# Substitutions in a minibinder against a thiamine phosphate synthase/TenI domain-containing protein

The target is a thiamine phosphate synthase/TenI domain-containing protein from Opitutae.

Target sequence: MRVIAVSPESKYANEADVIVRLLQAGLMRYHVRKPSWTLADCAELLDAVPAEWHARISLHQHHVLAESYAVGMHYKDGMAVDHALLGGRICSRSLHRIDELETLLKQVDYAFLSPVFQSITKHAYGPSWTEADLATSLSGACAAKLYALGGITVANAARAIAYGFEGVVVHGSLWQAADPLEAFARFRKEAA

Starting binder sequence: MLSDKERYKQHLENIKEADEFVDEYEKNGRDPELYGTYLRKVKLIVRSVKFARKYELKEAAKQ

In silico complex, binder last:
């Protein structure tokens, strides 16, 4: 299965090295989501990652850094996609609804649909849809662009794929583990 | 000529000032008249982060 990781929101020790090692281990893409960070904080992280890996990184904030780093851009739900800044960069977005998926997905290379399961780390509310509604919506061609986010663990990742998702997005299962590389390896074992 | 330590301090100051401008621009409606200045501030931050990081790594290696 394809796995995308979203960063911790806070500073994480040796994060640049962890990013590279996750990508080397087969992580599809790394999403930098740091809502409280300044542009300079994000630039510092990107500078610490060797440039050859920047094409595998997407930013949730400070998209203008794509002018200086070869990174992709991720847009939150309700945010207009800035096509003037895209310049052939990977573009993605967050979605929290399953209606109008075809229209919303035409703007991007892929999207996160959340929450799929109850979030352990955010005290999030459950999904706004039933499992039956989700399975019906994902039986169409849109599923190839959709990645399951929200409460993803090694135990439930295969269920997300069975619904029709192209892959999963991991956050709490990765960063709450003692070793994120070992935690990621468990997802890779499950996909084998 | 400025020492590496003096240049480092200048880069940190430049980062602080430019980051304040960037934050205000991003929060306050992204005035089109300031877009060129905004891009120059972003570029300044990127350059100064590279210099500051090199200096910090060099200093850490001495310990």
């Amino acid at each position: 299965m394809r796995v995308i990781a979203v960063s911790p929101e806070s500073k994480y020790a040796n994060e640049a090295d962890v990013i590279v090692r996750l990508l080397q281990a087969g992580l599809m893409r790394y999403h930098v989501r740091k809502p409280s960070w300044t542009l300079a904080d994000c630039a510092e992280l990107l500078d610490a990652v060797p440039a050859e890996w920047h094409a595998r990184i997407s930013l949730h904030q400070h998209h203008v850094l794509a002018e200086s780093y070869a990174v992709g851009m991720h847009y939150k739900d309700g945010m207009a996609v800035d096509h003037a800044l895209l310049g052939g960069r990977i573009c993605s977005r967050s979605l929290h609804r399953i209606d109008e998926l075809e229209t919303l997905l035409k703007q991007v290379d892929y999207a996160f649909l959340s929450p799929v399961f109850q979030s352990i780390t955010k005290h999030a509310y459950g999904p706004s849809w039933t499992e039956a509604d989700l399975a019906t919506s994902l039986s169409g061609a849109c599923a190839a662009k959709l990645y399951a986010l929200g409460g993803i663990t090694v135990a439930n990742a295969a269920r997300a794929i069975a619904y029709g998702f192209e892959g999963v997005v991991v956050h709490g299962s990765l960063w709450q583990a003692a070793d994120p590389l070992e935690a990621f390896a468990r997802f890779r074992k499950e996909a084998a | 000529m400025l020492s590496d330590k003096e240049r480092y301090k200048q880069h940190l100051e430049n980062i602080k000032e430019a980051d304040e401008f960037v934050d205000e621009y991003e929060k306050n409606g992204r005035d089109p008249e300031l877009y060129g200045t905004y891009l120059r501030k972003v570029k300044l931050i990127v350059r100064s982060v590279k210099f500051a990081r090199k200096y910090e790594l060099k200093e850490a290696a001495k310990q």

All structures and binding outcomes here are predictions from computed models, not measurements.

## Trial 1: Tyrosine 38 and valine 46 to histidine

Both substitutions fall in the binder's second helix, where Tyr38 rests against target Val64, and Val46 against target Ser68 and Tyr69. The variant's predicted engagement with the target fades sharply, so the starting sequence remains the working design.

No reliable binding pose emerges. Histidine is probably too polar for these largely hydrophobic contacts, though the two effects cannot be separated.

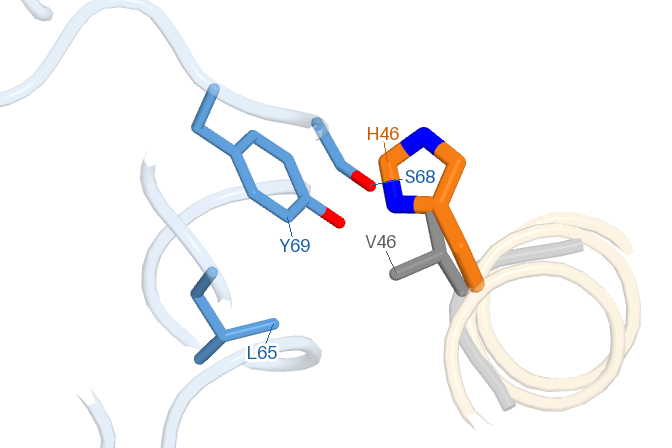
Valine 46 to histidine, overlaid on the earlier pose, with the old side chain gray, the new one orange, and target Leu65, Ser68 and Tyr69 blue. Dashes in these pictures mark polar contacts in a single prediction; the text counts only contacts that most of the models share.

## Trial 2: Glutamate 26 to arginine

Glu26, in the binder's first helix, hydrogen-bonds to His62 in a target loop. Built into the working design, arginine tightens predicted binding and is carried forward.

Arg26 lies against target His62 without the hydrogen bond. Its long side chain may pack better there, or its positive charge may suit this acidic face of the target.

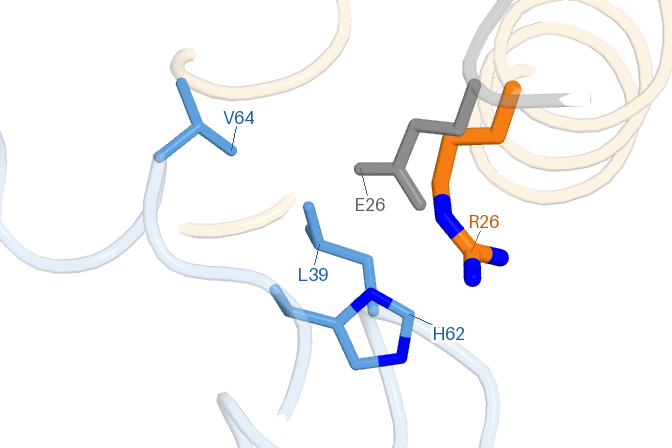
Glutamate 26 to arginine, with target Leu39, His62 and Val64.

## Trial 3: Aspartate 23 to glutamate

Binder Asp23, also in the first helix, has no lasting contact with the target. The variant's modelled interaction keeps about the strength of the working design, and the substitution is not adopted.

Glu23 only grazes target Thr38, Leu39 and His62. With the charge unchanged, the extra reach apparently adds little.

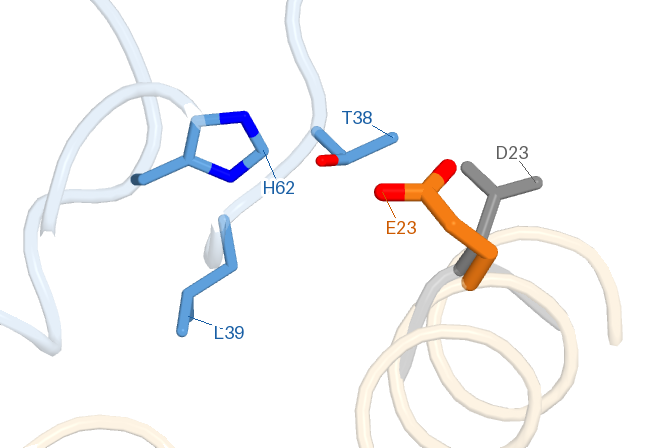
Aspartate 23 to glutamate, with target Thr38, Leu39 and His62.

## Trial 4: Aspartate 19 to tyrosine

Asp19, in the binder's first helix, sits against target Thr38 and Ala40, hydrogen-bonding to Thr38 and to the backbone of Leu39 and Ala40. For tyrosine here, the predicted binding verdict is strongly unfavorable, and Asp19 stays.

The variant cannot be placed with confidence. Target Leu39 and Ala40 begin a helix, where exposed backbone amides typically welcome a small, negatively charged group. A bulky neutral ring probably cannot fill that role.

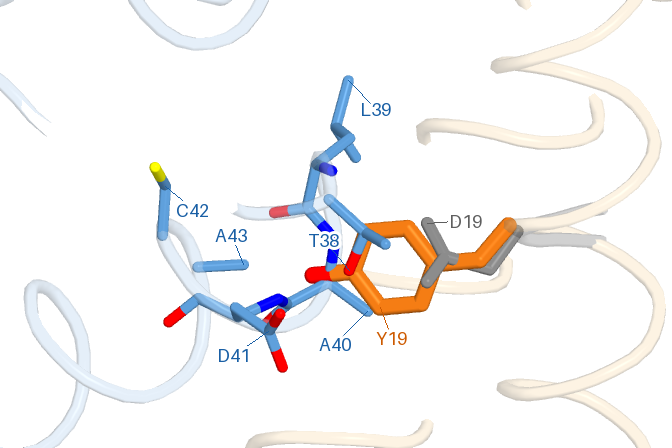
Aspartate 19 to tyrosine, overlaid on the earlier pose, with target Thr38 through Ala43.

## Trial 5: Aspartate 19 to leucine and valine 49 to methionine

Binder Asp19 hydrogen-bonds to the start of that target helix, while Val49, in the binder's second helix, meets target Ala43, Glu44 and Asp47 farther along. Engagement is predicted to fall steeply, and neither substitution is kept.

There is no dependable pose to inspect. Leucine's side chain cannot form hydrogen bonds, which could explain the loss alone. Methionine might crowd the target helix, but its own effect is unknown.

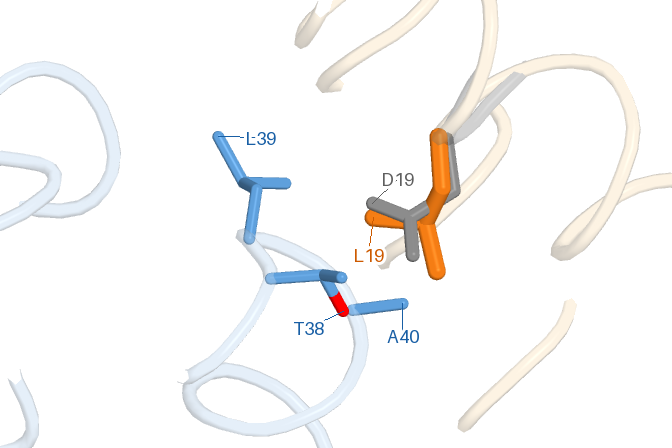
Aspartate 19 to leucine, overlaid on the earlier pose, with target Thr38, Leu39 and Ala40.

## Trial 6: Leucine 2 to isoleucine

Leu2 lies in a loop at the binder's amino terminus, without sustained target contact. Placed in the working design, isoleucine roughly preserves predicted binding and is not carried forward.

Ile2 makes no lasting contact either, so this exchange of similar side chains is probably too remote to matter.

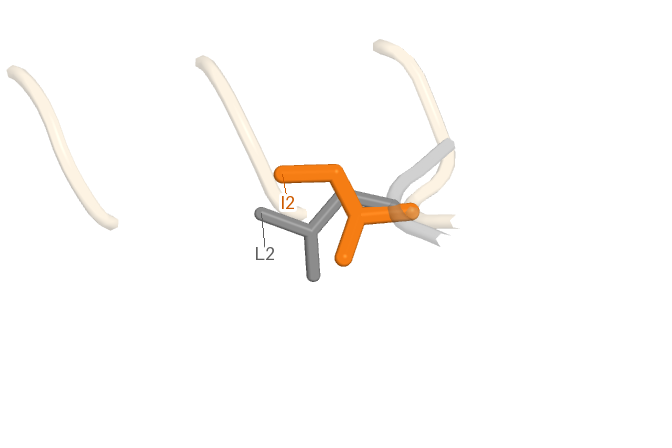
Leucine 2 to isoleucine, with no target residue near enough to draw.

## Trial 7: Arginine 53 to histidine

Arg53, in the binder's second helix, lies across target Asp47 and Ala48 and forms a salt bridge with Asp47. The variant's computed interaction is far weaker than that of the working design, which keeps Arg53.

Its position on the target is uncertain. Histidine is shorter and mostly uncharged at neutral pH, so it likely cannot sustain the salt bridge.

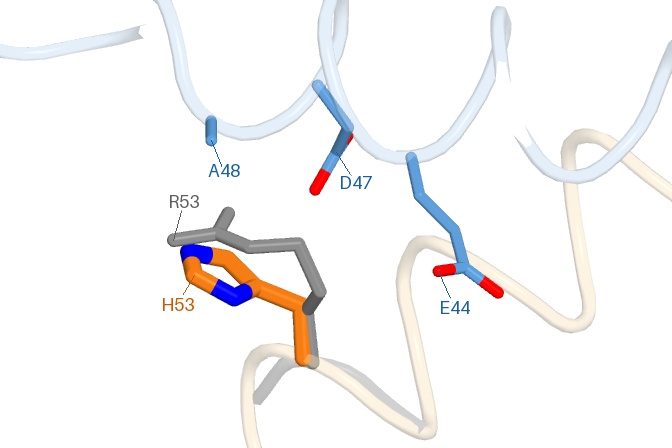
Arginine 53 to histidine, overlaid on the earlier pose, with target Glu44, Asp47 and Ala48.

## Trial 8: Aspartate 19 to isoleucine and lysine 50 to histidine

Binder Asp19 hydrogen-bonds to target Thr38 and the adjoining backbone, and Lys50, in the binder's second helix, forms a salt bridge with target Asp47. The computed verdict on binding is heavily unfavorable, and both original residues stay.

No convincing complex forms. Isoleucine offers no side-chain hydrogen bonds and histidine little charge, so either substitution or both could be responsible.

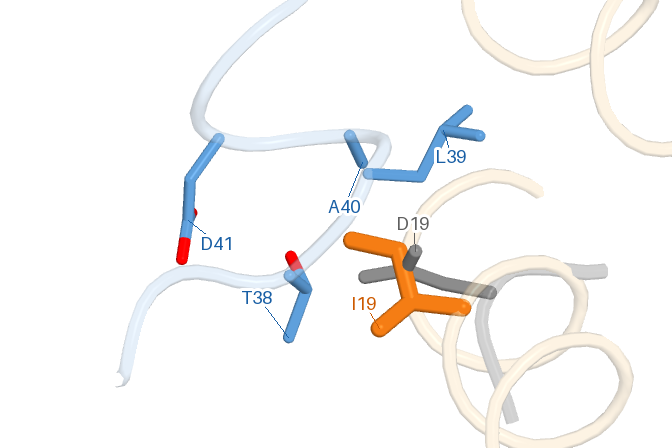
Aspartate 19 to isoleucine, overlaid on the earlier pose, with target Thr38 through Asp41.

## Trial 9: Aspartate 19 to asparagine

This substitution swaps the carboxylate of binder Asp19, which engages target Thr38, Leu39 and Ala40, for an amide of similar size. Predicted engagement fades greatly, so aspartate is retained.

Asn19 still rests against target Thr38 and Ala40 and hydrogen-bonds to Thr38 and the Ala40 backbone. The bond to the Leu39 backbone is gone, along with the negative charge. Since so much contact survives, charge at the helix's amino end is probably important, which fits the results with tyrosine, leucine and isoleucine.

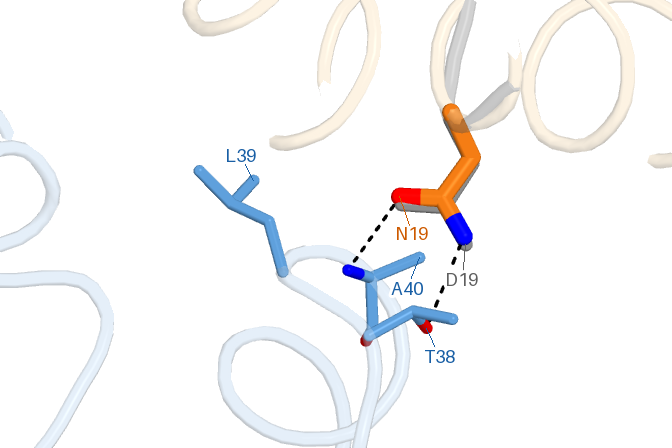
Aspartate 19 to asparagine, with target Thr38, Leu39 and Ala40.

## Trial 10: Valine 22 to phenylalanine

Val22, in the binder's first helix, makes a hydrophobic contact with target Leu39. Introduced into the working design, phenylalanine greatly loosens modelled binding and is discarded.

The model yields no trustworthy pose. Both residues are nonpolar, so size is the likely problem, with the ring needing more room than this contact allows.

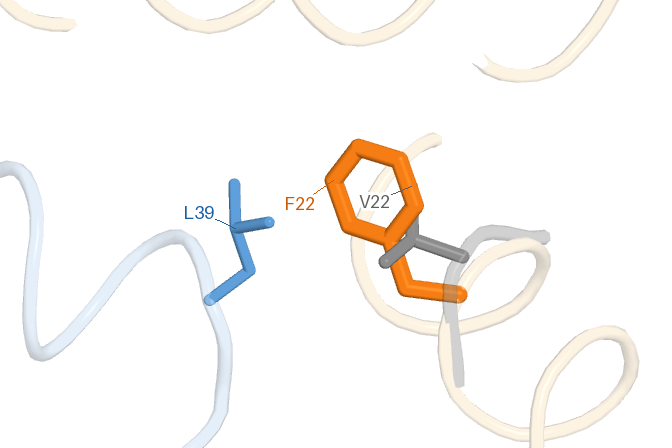
Valine 22 to phenylalanine, overlaid on the earlier pose, with target Leu39.

## Trial 11: Aspartate 23 to glutamate and glutamate 56 to arginine

Neither binder residue holds a consistent target contact in the working design, although Glu56, in the second helix, lies near target Glu44 in the starting complex. The variant's predicted interaction gains strength, and both substitutions are carried forward.

Arg56 forms a salt bridge with target Glu44, while Glu23 makes no lasting contact. Because Glu23 alone is neutral in trial 3, the gain probably comes from Arg56 turning a possible repulsion into an attraction.

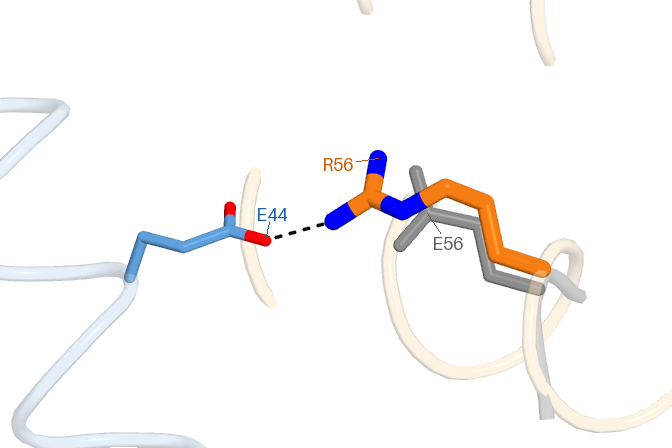
Glutamate 56 to arginine, with target Glu44.

## Trial 12: Arginine 26 and arginine 56 to alanine

Binder Arg26 now only brushes target His62, while binder Arg56 pairs with target Glu44. For the two alanines, the predicted binding verdict is strongly unfavorable, and the arginines stay.

The variant has no well-defined pose. Alanine cannot form the bridge to target Glu44, a plausible cause, though losing the charge or length of Arg26 may contribute.

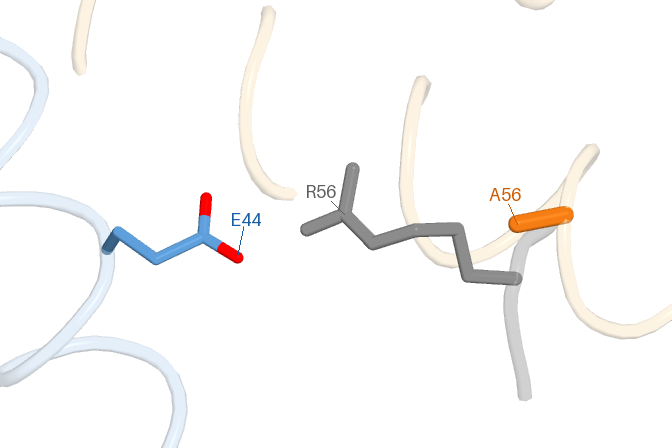
Arginine 56 to alanine, overlaid on the earlier pose, with target Glu44.

## Trial 13: Arginine 56 to methionine

Binder Arg56, the partner of target Glu44, is exchanged for another long, flexible residue. Modelled engagement drops sharply, leaving the working design unchanged.

Met56 finds no stable contact, and binder Arg53 also stops touching target Glu44. Length alone therefore seems insufficient at position 56, where positive charge appears to be what counts.

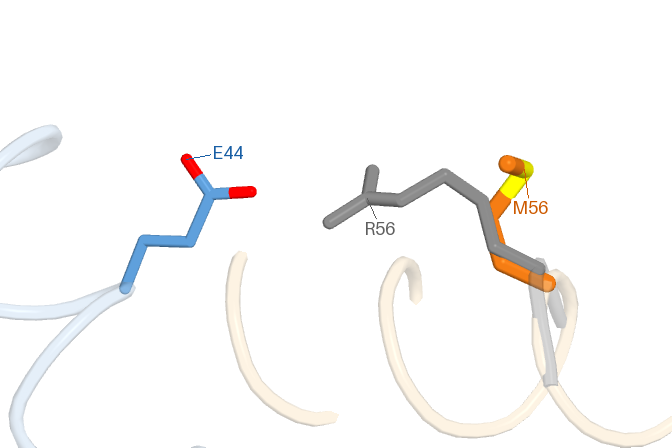
Arginine 56 to methionine, with target Glu44.

## Trial 14: Valine 42 to arginine and isoleucine 45 to valine

In the binder's second helix, Val42 nestles against target Leu39 and Val64, and Ile45 against target Leu39 and Ala40. Together the substitutions loosen predicted binding severely, and neither is kept.

No credible placement results. Arginine probably pushes a large charged group into a hydrophobic patch, while the smaller valine may leave a gap. Their separate costs are unknown.

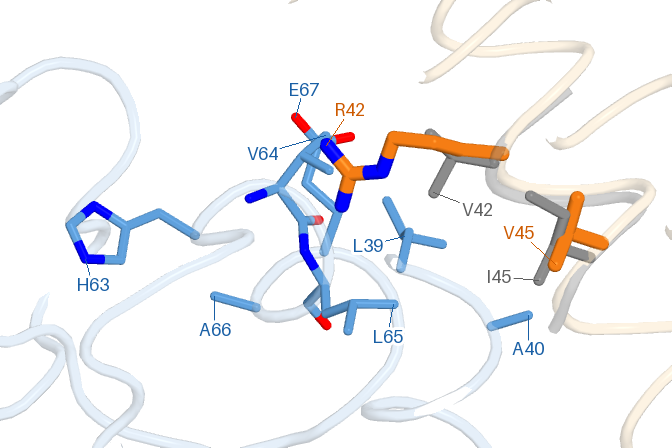
Valine 42 to arginine and isoleucine 45 to valine, overlaid on the earlier pose, with target Leu39, Ala40 and His63 through Glu67.

## Trial 15: Valine 46 to asparagine

Binder Val46 sits against target Ser68 and Tyr69. The variant's computed interaction loses much of its strength against the working design, so valine remains.

Its pose is unresolved. A polar amide likely sheds water here without gaining compensating bonds. A preference for a nonpolar residue would also fit the histidine result in trial 1.

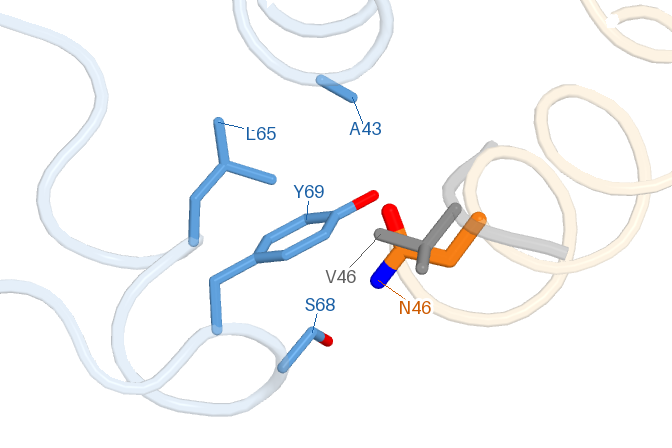
Valine 46 to asparagine, overlaid on the earlier pose, with target Ala43, Leu65, Ser68 and Tyr69.

## Trial 16: Arginine 26 and arginine 53 to histidine

Binder Arg26 skims target His62. Binder Arg53 now spans target Glu44, Asp47 and Ala48, forming a salt bridge with Asp47 and a hydrogen bond to its backbone. The predicted verdict on binding is very unfavorable, and both arginines are retained.

His26 makes no persistent contact. His53 manages only a hydrogen bond to target Asp47, which binder Val49 also comes to touch. The lost salt bridge and packing at position 53 likely explain much of the decline, as in trial 7, while the effect of His26 is not isolated.

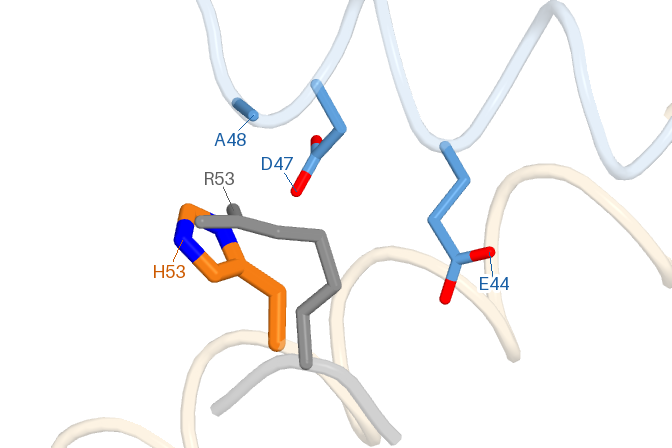
Arginine 53 to histidine, with target Glu44, Asp47 and Ala48.

## The final design

The best design comes from trial 11 and carries aspartate 23 to glutamate, glutamate 26 to arginine and glutamate 56 to arginine. It is predicted to bind far better than the starting design, with a confidently modelled interface.

Final binder sequence: MLSDKERYKQHLENIKEADEFVEEYRKNGRDPELYGTYLRKVKLIVRSVKFARKYRLKEAAKQ

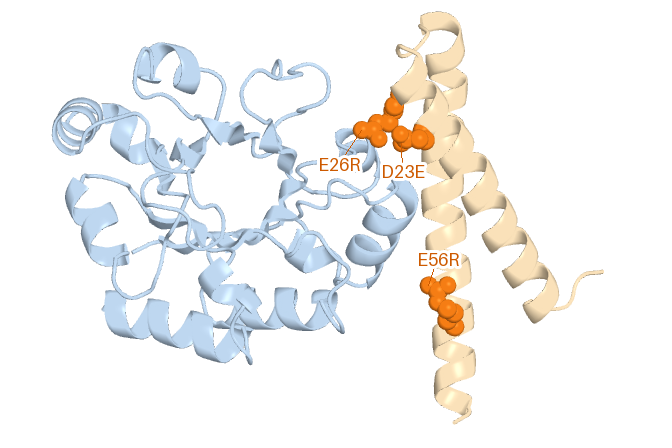
The whole final complex, with the target pale blue, the binder pale orange, and side chains that differ from the start as orange spheres.

## What this target wants from a binder

The predictions favor aspartate at binder position 19, facing the start of the target helix beside Thr38. Every variant with an uncharged replacement fares far worse, even with asparagine.

They also favor keeping the hydrophobic surface formed by binder Val22, Tyr38, Val42, Ile45, Val46 and Val49, which covers target residues including Leu39, Ala40, Ala43, Val64 and Tyr69. They argue against a bulky ring at binder position 22 and a polar residue at 46. Evidence for positions 38, 42, 45 and 49 comes only from paired substitutions.

Opposite target Glu44 and Asp47, the predictions favor long, positively charged side chains, namely binder Arg53 and Arg56, over neutral or acidic ones. Binder Lys50 also pairs with Asp47, though it is never tested alone. Arginine is preferred to glutamate at binder position 26, a preference its faint final contact does not explain, while conservative substitutions at 2 and 23 make little predicted difference.